# Editing a nanobody against a CHCH domain

Target, a CHCH domain-containing protein from Saprolegniaceae: MDEVHKGTQGDSTVNWDALFQASCQKKACAIQWCLARNDYQEKRCKLELDAYKACCAQVKADHLAAQERSGA

Starting binder, a 120-residue nanobody: DVQLVESGGGLVQPGGSLRLSCAASGDIFPNSFLGWYRQAPGKQRELVATILSYGYTAYADSVKGRFTISRDNAKNTVYLQMNSLRPEDTAVYYCNAFRIMASASILDYWGQGTLVTVSS

The two are predicted to dock like this:
């Protein structure tokens, strides 16, 4: 599995959406299928949406932590 | 600008096969889930198949084993191979590009649809 490599310093040039899709794609897929089953009523898919947000938050935290370690 | 153009629909007998194509324009292809929905008259639109940007696929139970989704990155095109077609597969088939942002905002792009009729 190819992880997205940050081409520069991992600052504001990071393509966060691409990184999140690479790391959280199964959770994003779960949202798509939940919306399709529920006539695109997002309120019926809150669990899936929250899981995706949590995954993205964790991925961002991990990236920033790794950036701090390499800056040391 | 994003455009999705379907082709390959038509009339086919039960048990037959069709291959749908969807040409995508713009820069949507690498980071989007590409997929196919269908809508029969009087029914809700349903997701049939999706292919993720890294090649993972998922299918509705009603089409597993009969339909195969694939993508050709060089042609910016997604395909749906439909085998062992049944009358209940009759629908307008829509190509879709699905993207979700970090905020969980949903972006969908839709083609105009191609009609598939399975009838003897």
């Amino acid at each position: 599995m190819d992880e997205v490599h940050k081409g520069t310093q991992g600052d504001s040039t990071v393509n966060w959406d691409a990184l999140f899709q690479a790391s959280c794609q199964k959770k994003a897929c779960a949202i798509q299928w939940c919306l399709a089953r529920n006539d695109y009523q997002e309120k019926r898919c809150k669990l899936e949406l929250d899981a995706y947000k949590a995954c993205c938050a964790q991925v961002k935290a991990d990236h920033l932590a790794a950036q701090e370690r390499s800056g040391a | 600008d994003v455009q999705l153009v379907e082709s390959g629909g038509g009339l086919v007998q039960p048990g037959g096969s069709l291959r749908l194509s969807c040409a995508a324009s713009g820069d949507i292809f690498p980071n989007s889930f590409l997929g196919w929905y269908r809508q029969a008259p009087g029914k809700q639109r349903e997701l049939v198949a999706t292919i993720l940007s890294y090649g993972y696929t998922a299918y509705a139970d009603s089409v597993k084993g009969r339909f195969t989704i694939s993508r050709d990155n060089a042609k910016n095109t997604v395909y749906l191979q439909m085998n062992s077609l049944r009358p209940e597969d009759t629908a307008v088939y829509y190509c879709n590009a699905f993207r979700i942002m970090a905020s969980a905002s949903i972006l969908d792009y839709w083609g105009q649809g191609t009609l598939v009729t399975v009838s003897s």

The site is mostly helical, running from target D17 to C56, with target D39 and Y40 in a loop. The binder's CDR3 reaches target F20, I31, L35 and Y52, while CDR1, CDR2 and framework residues cover the stretch from target Q25 to A36. Numbering is sequential along each chain, with no antibody scheme.

All structures and binding outcomes here are model predictions, and experiments might show something different. Each step edits the incumbent, the best design so far, and is compared with it.

## Step 1: F98L

Q: Does the F98L variant show enhanced predicted affinity over the incumbent?

A: No, diminished. In CDR3, leucine still meets target Q32 and L35, as phenylalanine does. CDR3 gains some contacts elsewhere, but binder F33 loses target Q25 and C29, and binder T50 stops resting against target W33. The broad ring may help seat the neighbouring loops.

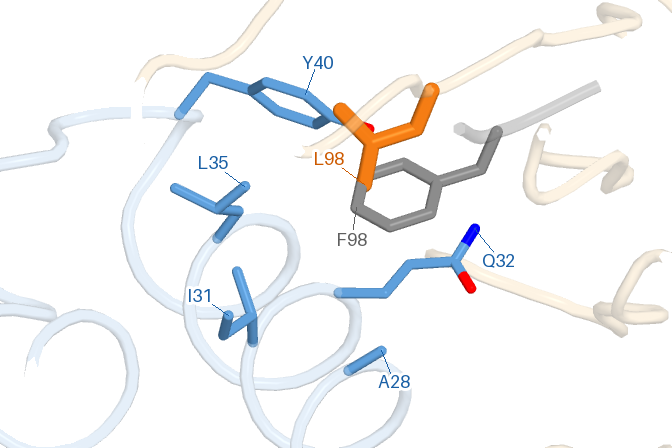
Binder edit F98L near target I31, Q32 and L35, with the old side chain gray, the new one orange and target residues blue. Dashes in these pictures mark polar contacts in a single prediction; the text goes by what most predictions agree on, which may be fewer bonds.

## Step 2: M101L

Q: Does M101L compromise predicted binding?

A: No, it stays about the same. This CDR3 methionine lies against target D17, whereas leucine only grazes target D17 and Y52. A nonpolar side chain probably gains little from a charged carboxylate, so there is little to lose. The incumbent stays.

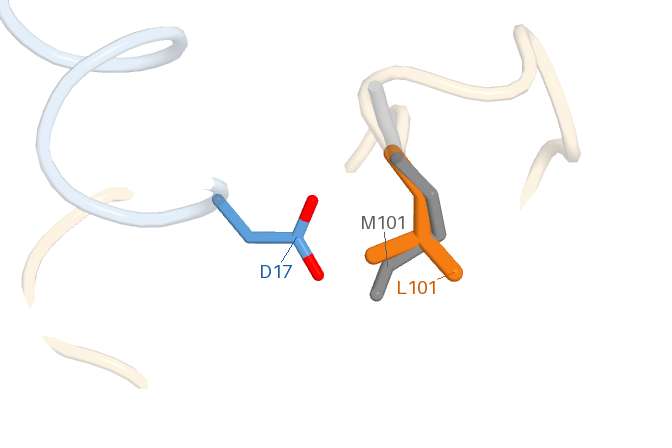
Binder edit M101L beside target D17.

## Step 3: N31L

Q: Is the N31L variant predicted to bind more strongly than the incumbent?

A: No, about equally. The CDR1 asparagine only brushes target Q21, while leucine rests against it and adds a backbone hydrogen bond. Binder R99 also forms a salt bridge with target D17. These additions bring no clear benefit, and the edit is dropped.

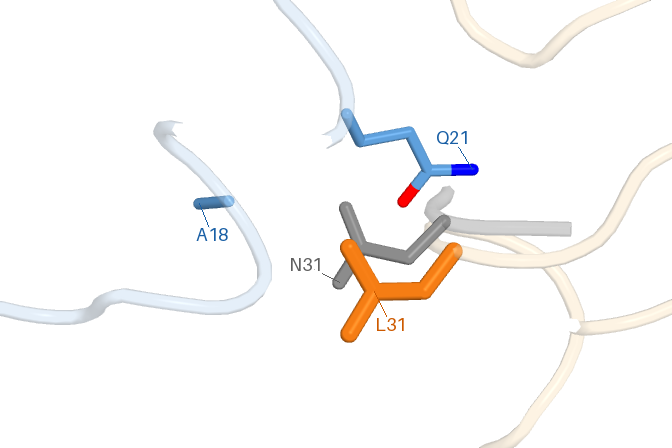
Binder edit N31L near target A18 and Q21.

## Step 4: A102P

Q: Is affinity predicted to rise with A102P?

A: No, it is comparable. In CDR3, proline keeps alanine's contact with target F20 and adds target C56, but the backbone hydrogen bond to target D17 goes. Binder R99 pairs with that aspartate, and binder A104 reaches target L49. Gains and losses may cancel, and the incumbent stays.

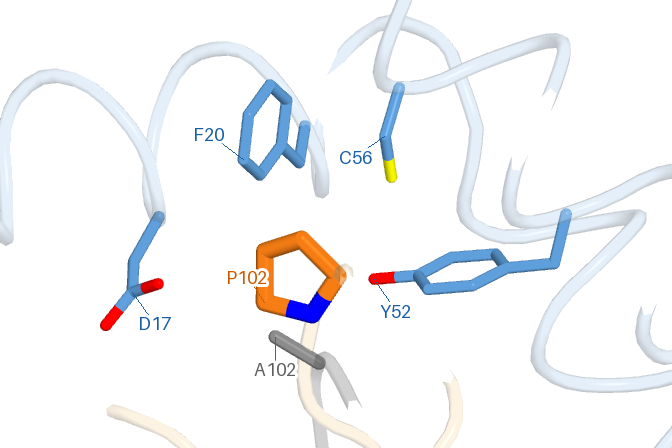
Binder edit A102P among target D17, F20, Y52 and C56.

## Step 5: N96T/S103N

Q: Is binding predicted to suffer with N96T/S103N?

A: Yes, it is compromised. Both positions are in CDR3. Binder N96 skims target Q32, and threonine makes no lasting contact. Position 103 hardly meets target K53 with either side chain. Such faint contacts do not explain the decline, and neither edit can be singled out.

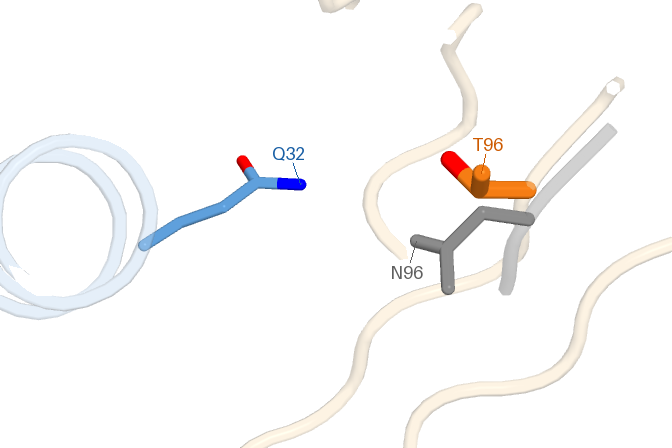
Binder edit N96T near target Q32.

## Step 6: S53T/I100V

Q: Is the S53T/I100V variant a stronger predicted binder than the incumbent?

A: Yes, stronger, and it becomes the incumbent. In CDR3, valine keeps isoleucine's contacts with target A28, I31 and Y52, including the backbone hydrogen bond to Y52, and adds one to target Q21. In CDR2, serine grazes target Q21, and threonine also grazes target Q25.

Binder F98 now reaches target I31, and binder A104 reaches target L49. A smaller branched side chain may let CDR3 settle closer, though the credit belongs to the pair.

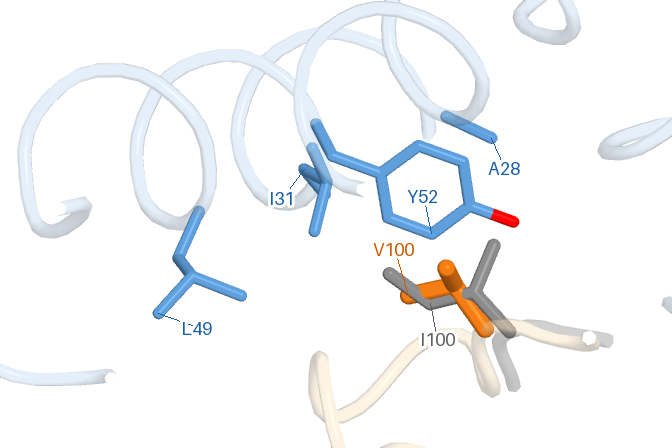
Binder edit I100V among target A28, I31, L49 and Y52.

## Step 7: F98V/A104I

Q: Does F98V/A104I enhance predicted affinity?

A: No, it is greatly diminished. In the incumbent's CDR3, F98 covers target I31, Q32 and L35, and A104 sits against target L49 and K53. The variant cannot be placed reliably on the target. Valine may leave a gap, or isoleucine may crowd the helix.

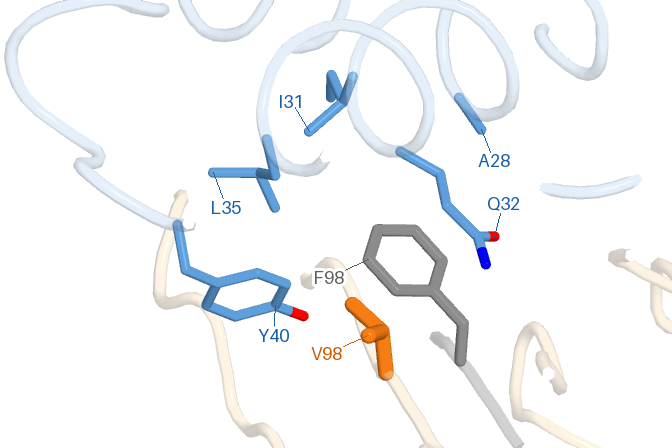
Binder edit F98V with target I31, Q32, L35 and Y40.

## Step 8: Y54G

Q: Does Y54G weaken predicted binding?

A: No, it is essentially intact. The CDR2 tyrosine lies across target A22 and Q25, while glycine scarcely reaches Q25. Removing a whole ring has little effect, which suggests that this contact is peripheral. The incumbent stays.

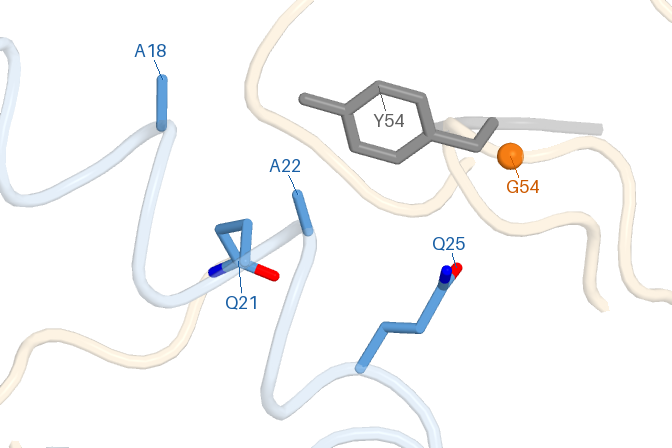
Binder edit Y54G near target Q21, A22 and Q25.

## Step 9: Y59V/R99Q

Q: Is the Y59V/R99Q variant expected to bind more tightly than the incumbent?

A: No, about equally, so it is set aside. CDR2 position 59 only brushes target W33, before and after. In CDR3, glutamine gives up arginine's salt bridge with target D17, and binder F98 loses target I31. The bridge seems dispensable, perhaps because water competes for exposed charges.

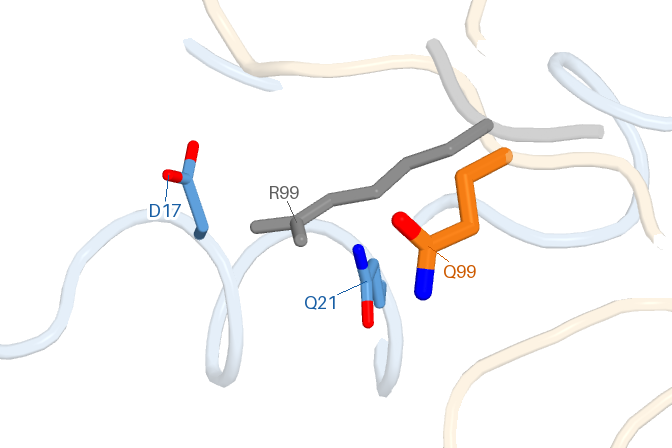
Binder edit R99Q near target D17 and Q21.

## Step 10: N31R/Y54G

Q: Does N31R/Y54G show enhanced affinity in the model?

A: No, comparable, and the incumbent stays. In CDR1, arginine replaces faint contacts with target D17 and Q21 by a backbone hydrogen bond to Q21. In CDR2, glycine trades the ring's contacts with target A22 and Q25 for a backbone hydrogen bond to Q25. Binder A104 loses target L49. The new bonds may merely offset the lost contacts.

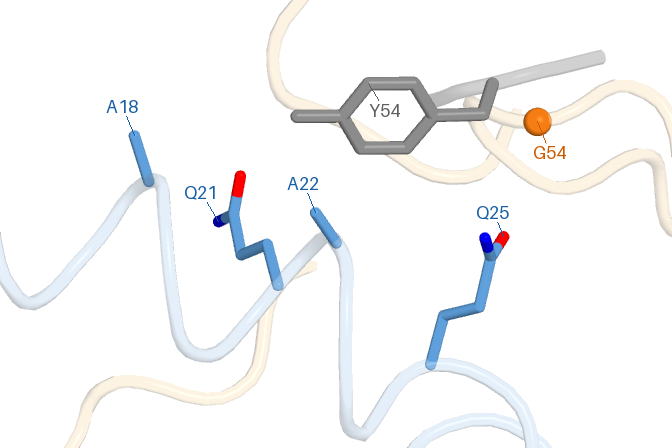
Binder edit Y54G alongside target A18, Q21, A22 and Q25.

## Step 11: T50L/F98S

Q: Does T50L/F98S compromise predicted binding?

A: Yes, severely. The model finds no dependable binding arrangement. In CDR2, binder T50 hydrogen-bonds to target Q32 and rests against target W33, and leucine lacks its hydroxyl. In CDR3, serine is too small and polar to replace the ring over target I31, Q32 and L35. Either loss could be responsible.

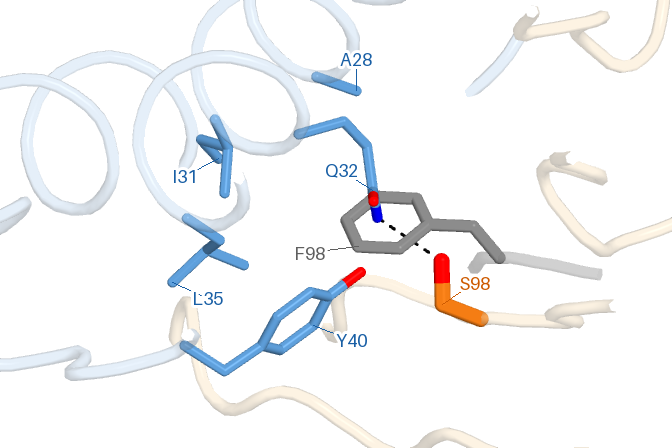
Binder edit F98S with target I31, Q32 and L35.

## Step 12: N31Q/F33R/Y54K/A58G

Q: Is the N31Q/F33R/Y54K/A58G variant a stronger predicted binder?

A: No, far weaker, and its position on the target is uncertain. In the incumbent's CDR1, N31 grazes target D17 and Q21, and F33 covers target Q25, A28 and C29. In CDR2, Y54 meets target A22 and Q25, and A58 meets target W33. Placing arginine over nonpolar target A28 and C29 is a plausible cost, but the edits cannot be separated.

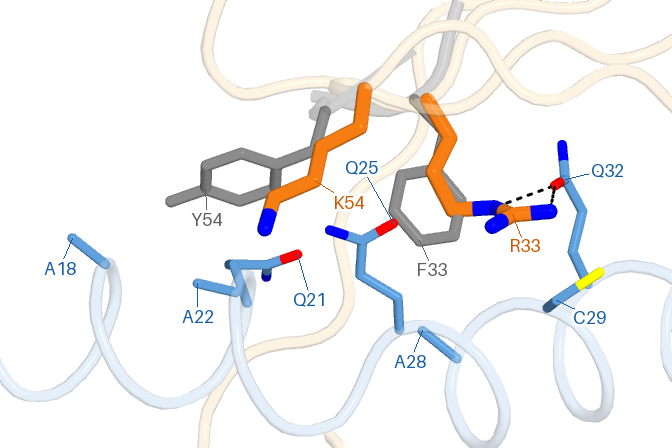
Binder edits F33R and Y54K near target A22, Q25, A28 and C29.

## Step 13: F33W/Y54G/M101L/A104G

Q: Is predicted affinity enhanced by F33W/Y54G/M101L/A104G?

A: No, diminished. The CDR1 tryptophan keeps target Q25 and A28 but exchanges target C29 for Q21. The glycines loosen CDR2's contact with target A22 and Q25 and CDR3's with target L49 and K53. Binder position 101 remains marginal.

Binder T53 gains hydrogen bonds to target Q25, but binder F98 leaves target L35 and binder D108 leaves target Y40. Y54G and M101L each change little alone, so the larger ring may be shifting the binder, although A104G or the combination could also matter.

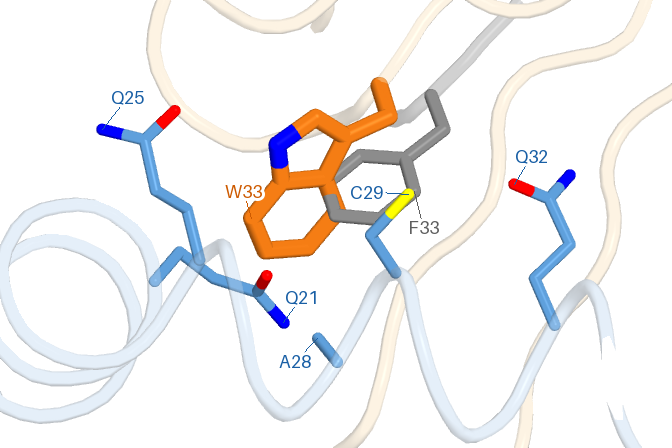
Binder edit F33W near target Q21, Q25, A28 and C29.

## Step 14: F33I

Q: Does F33I compromise predicted binding?

A: It doesn't; it strengthens it, and this variant becomes the incumbent. In CDR1, isoleucine covers the same target Q25, A28 and C29 as phenylalanine. Binder framework residues Y37 and Q44 gain hydrogen bonds to target Q32 and D39, respectively, and binder T50 switches its bond from target Q32 to W33.

A compact nonpolar side chain may fit this patch better than a ring, letting the framework settle against the target.

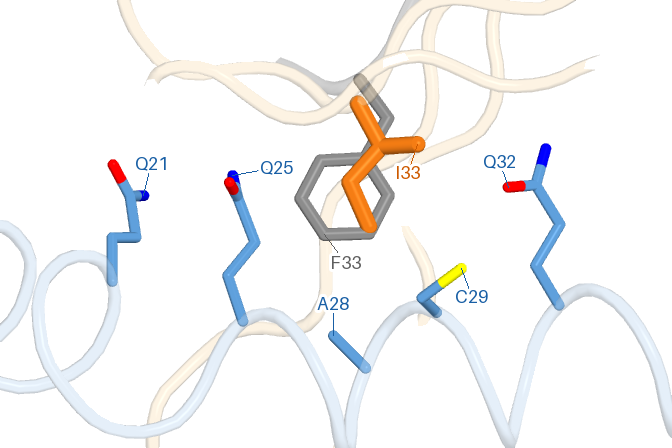
Binder edit F33I beside target Q25, A28 and C29.

## Step 15: F98L

Q: With F33I in place, is the F98L variant predicted to be stronger than the incumbent?

A: No, weaker. Leucine keeps target Q32 but loses target I31 and L35. Binder T50 takes over from binder N96 in bonding to target Q32, and binder D108 lets go of target Y40. As in step 1, nonpolar character alone seems insufficient at this CDR3 position, where the ring's size and shape probably matter.

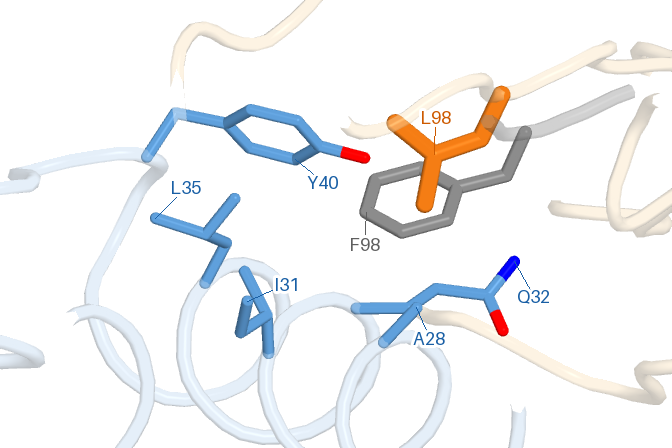
Binder edit F98L among target I31, Q32, L35 and Y40.

## Step 16: N31R/A58E/A102P/A104G

Q: Does the N31R/A58E/A102P/A104G variant show enhanced predicted affinity?

A: Yes, enhanced, and all these edits are carried forward. In CDR1, arginine replaces slight contacts with target Q21 and Q25 by a salt bridge to target D17. In CDR2, glutamate keeps alanine's contact with target W33 and adds a hydrogen bond, presumably to the indole NH. In CDR3, proline adds target C56 to the contact with target F20, while glycine eases away from target K53.

Binder T50 bonds to target Q32 again instead of W33, and binder Y37 and N96 release Q32. N31R and A102P appear in neutral variants of earlier incumbents, but no single edit can be credited here.

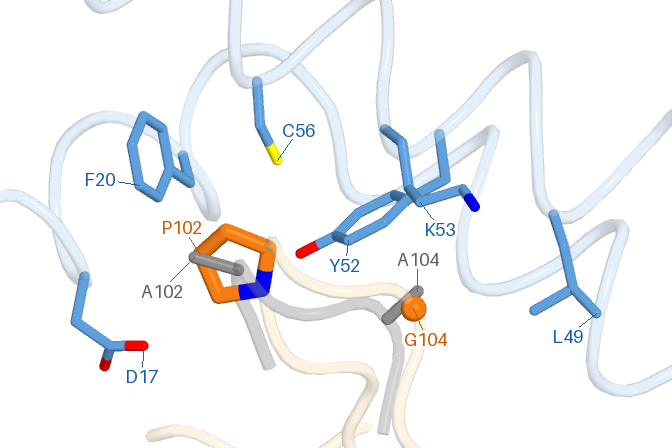
Binder edits A102P and A104G near target F20, L49, K53 and C56.

## Step 17: P30S/S32G

Q: Is binding expected to suffer with P30S/S32G?

A: No, it holds about level, and the incumbent stays. In CDR1, S30 turns a slight contact with target Q21 into a backbone hydrogen bond, and G32 grazes target Q25 where serine has no regular partner. Binder Y37 and N96 regain target Q32, while binder T50 replaces binder E58 in bonding to target W33. These polar arrangements may be roughly interchangeable.

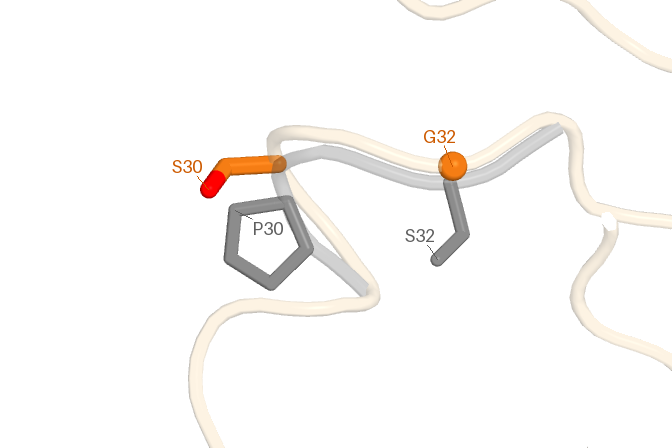
Binder edits P30S and S32G, with no target residue near enough to be drawn.

## Step 18: L52W/E58M/M101Y/S103Y

Q: Is the L52W/E58M/M101Y/S103Y variant a stronger binder in the model?

A: No, much weaker. In CDR2, tryptophan meets the same target Q25, K26 and C29 as leucine, and methionine stays against target W33 without glutamate's hydrogen bond. In CDR3, position 101 still only skims target Y52, and position 103 moves from grazing target K53 to resting on target K6.

Binder I106 shifts from target L35 to E42 and L49, and binder Y56 loses target K26. The added bulk may distort the fit, though the contacts do not explain so large a drop.

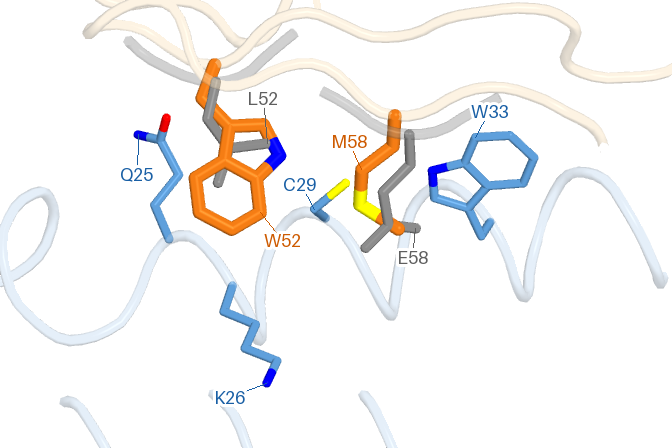
Binder edits L52W and E58M near target Q25, K26, C29 and W33.

## Step 19: T50R

Q: Does T50R enhance predicted affinity over the incumbent?

A: No, it is sharply diminished. In CDR2, arginine keeps threonine's hydrogen bond to target Q32 but lies against target C29 instead of W33. Binder L47 loses target Q32 and A36, and binder E58 loses its bond to target W33. Binder Y37 and N96 regain target Q32, without rescuing the design. Together with step 11, this suggests there is little room for a larger side chain.

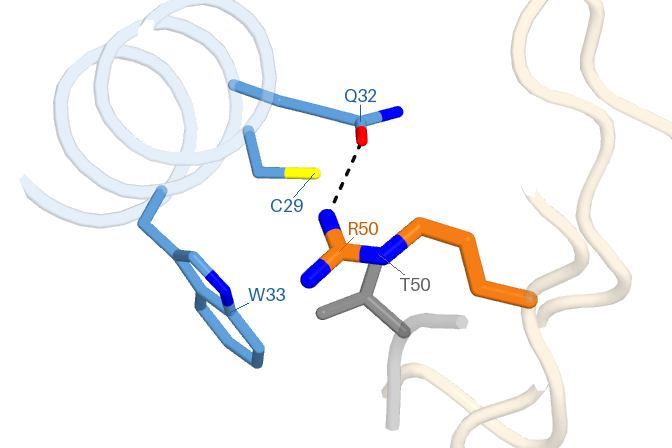
Binder edit T50R among target C29, Q32 and W33.

## The best design

The best design comes from step 16 and carries N31R/F33I/S53T/A58E/I100V/A102P/A104G. It is predicted to bind far better than the start, and its interface is modelled with confidence.

Its sequence: DVQLVESGGGLVQPGGSLRLSCAASGDIFPRSILGWYRQAPGKQRELVATILTYGYTEYADSVKGRFTISRDNAKNTVYLQMNSLRPEDTAVYYCNAFRVMPSGSILDYWGQGTLVTVSS

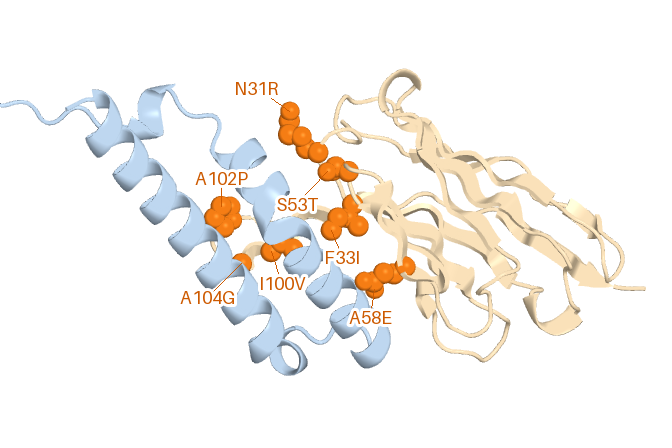
The whole final complex, with the target pale blue, the binder pale orange and side chains that differ from the start as orange spheres.

## What this target wants from a binder

The predictions favor closely fitting nonpolar side chains along the target's helices. The best-supported choices are phenylalanine at binder 98, over target I31, Q32 and L35, and isoleucine at binder 33, over target Q25, A28 and C29. Small, polar T50 suits target Q32 and W33, with binder L47 alongside. Binder D108 and W110 meet target Y40, though neither is tested by an edit.

Other choices are favored only as parts of combinations. These include binder V100 against target A28, I31 and Y52, binder P102 against target F20 and C56, and polar partners for target D17, Q25 and W33 at binder 31, 53 and 58, respectively. Binder 54 and 101 appear to tolerate some change, and an extra hydrogen bond or salt bridge does not ensure a predicted gain.

The predictions argue against shrinking binder F98, enlarging binder T50 and, less certainly, putting a bulky or charged residue at binder 33 or adding several large aromatics at once.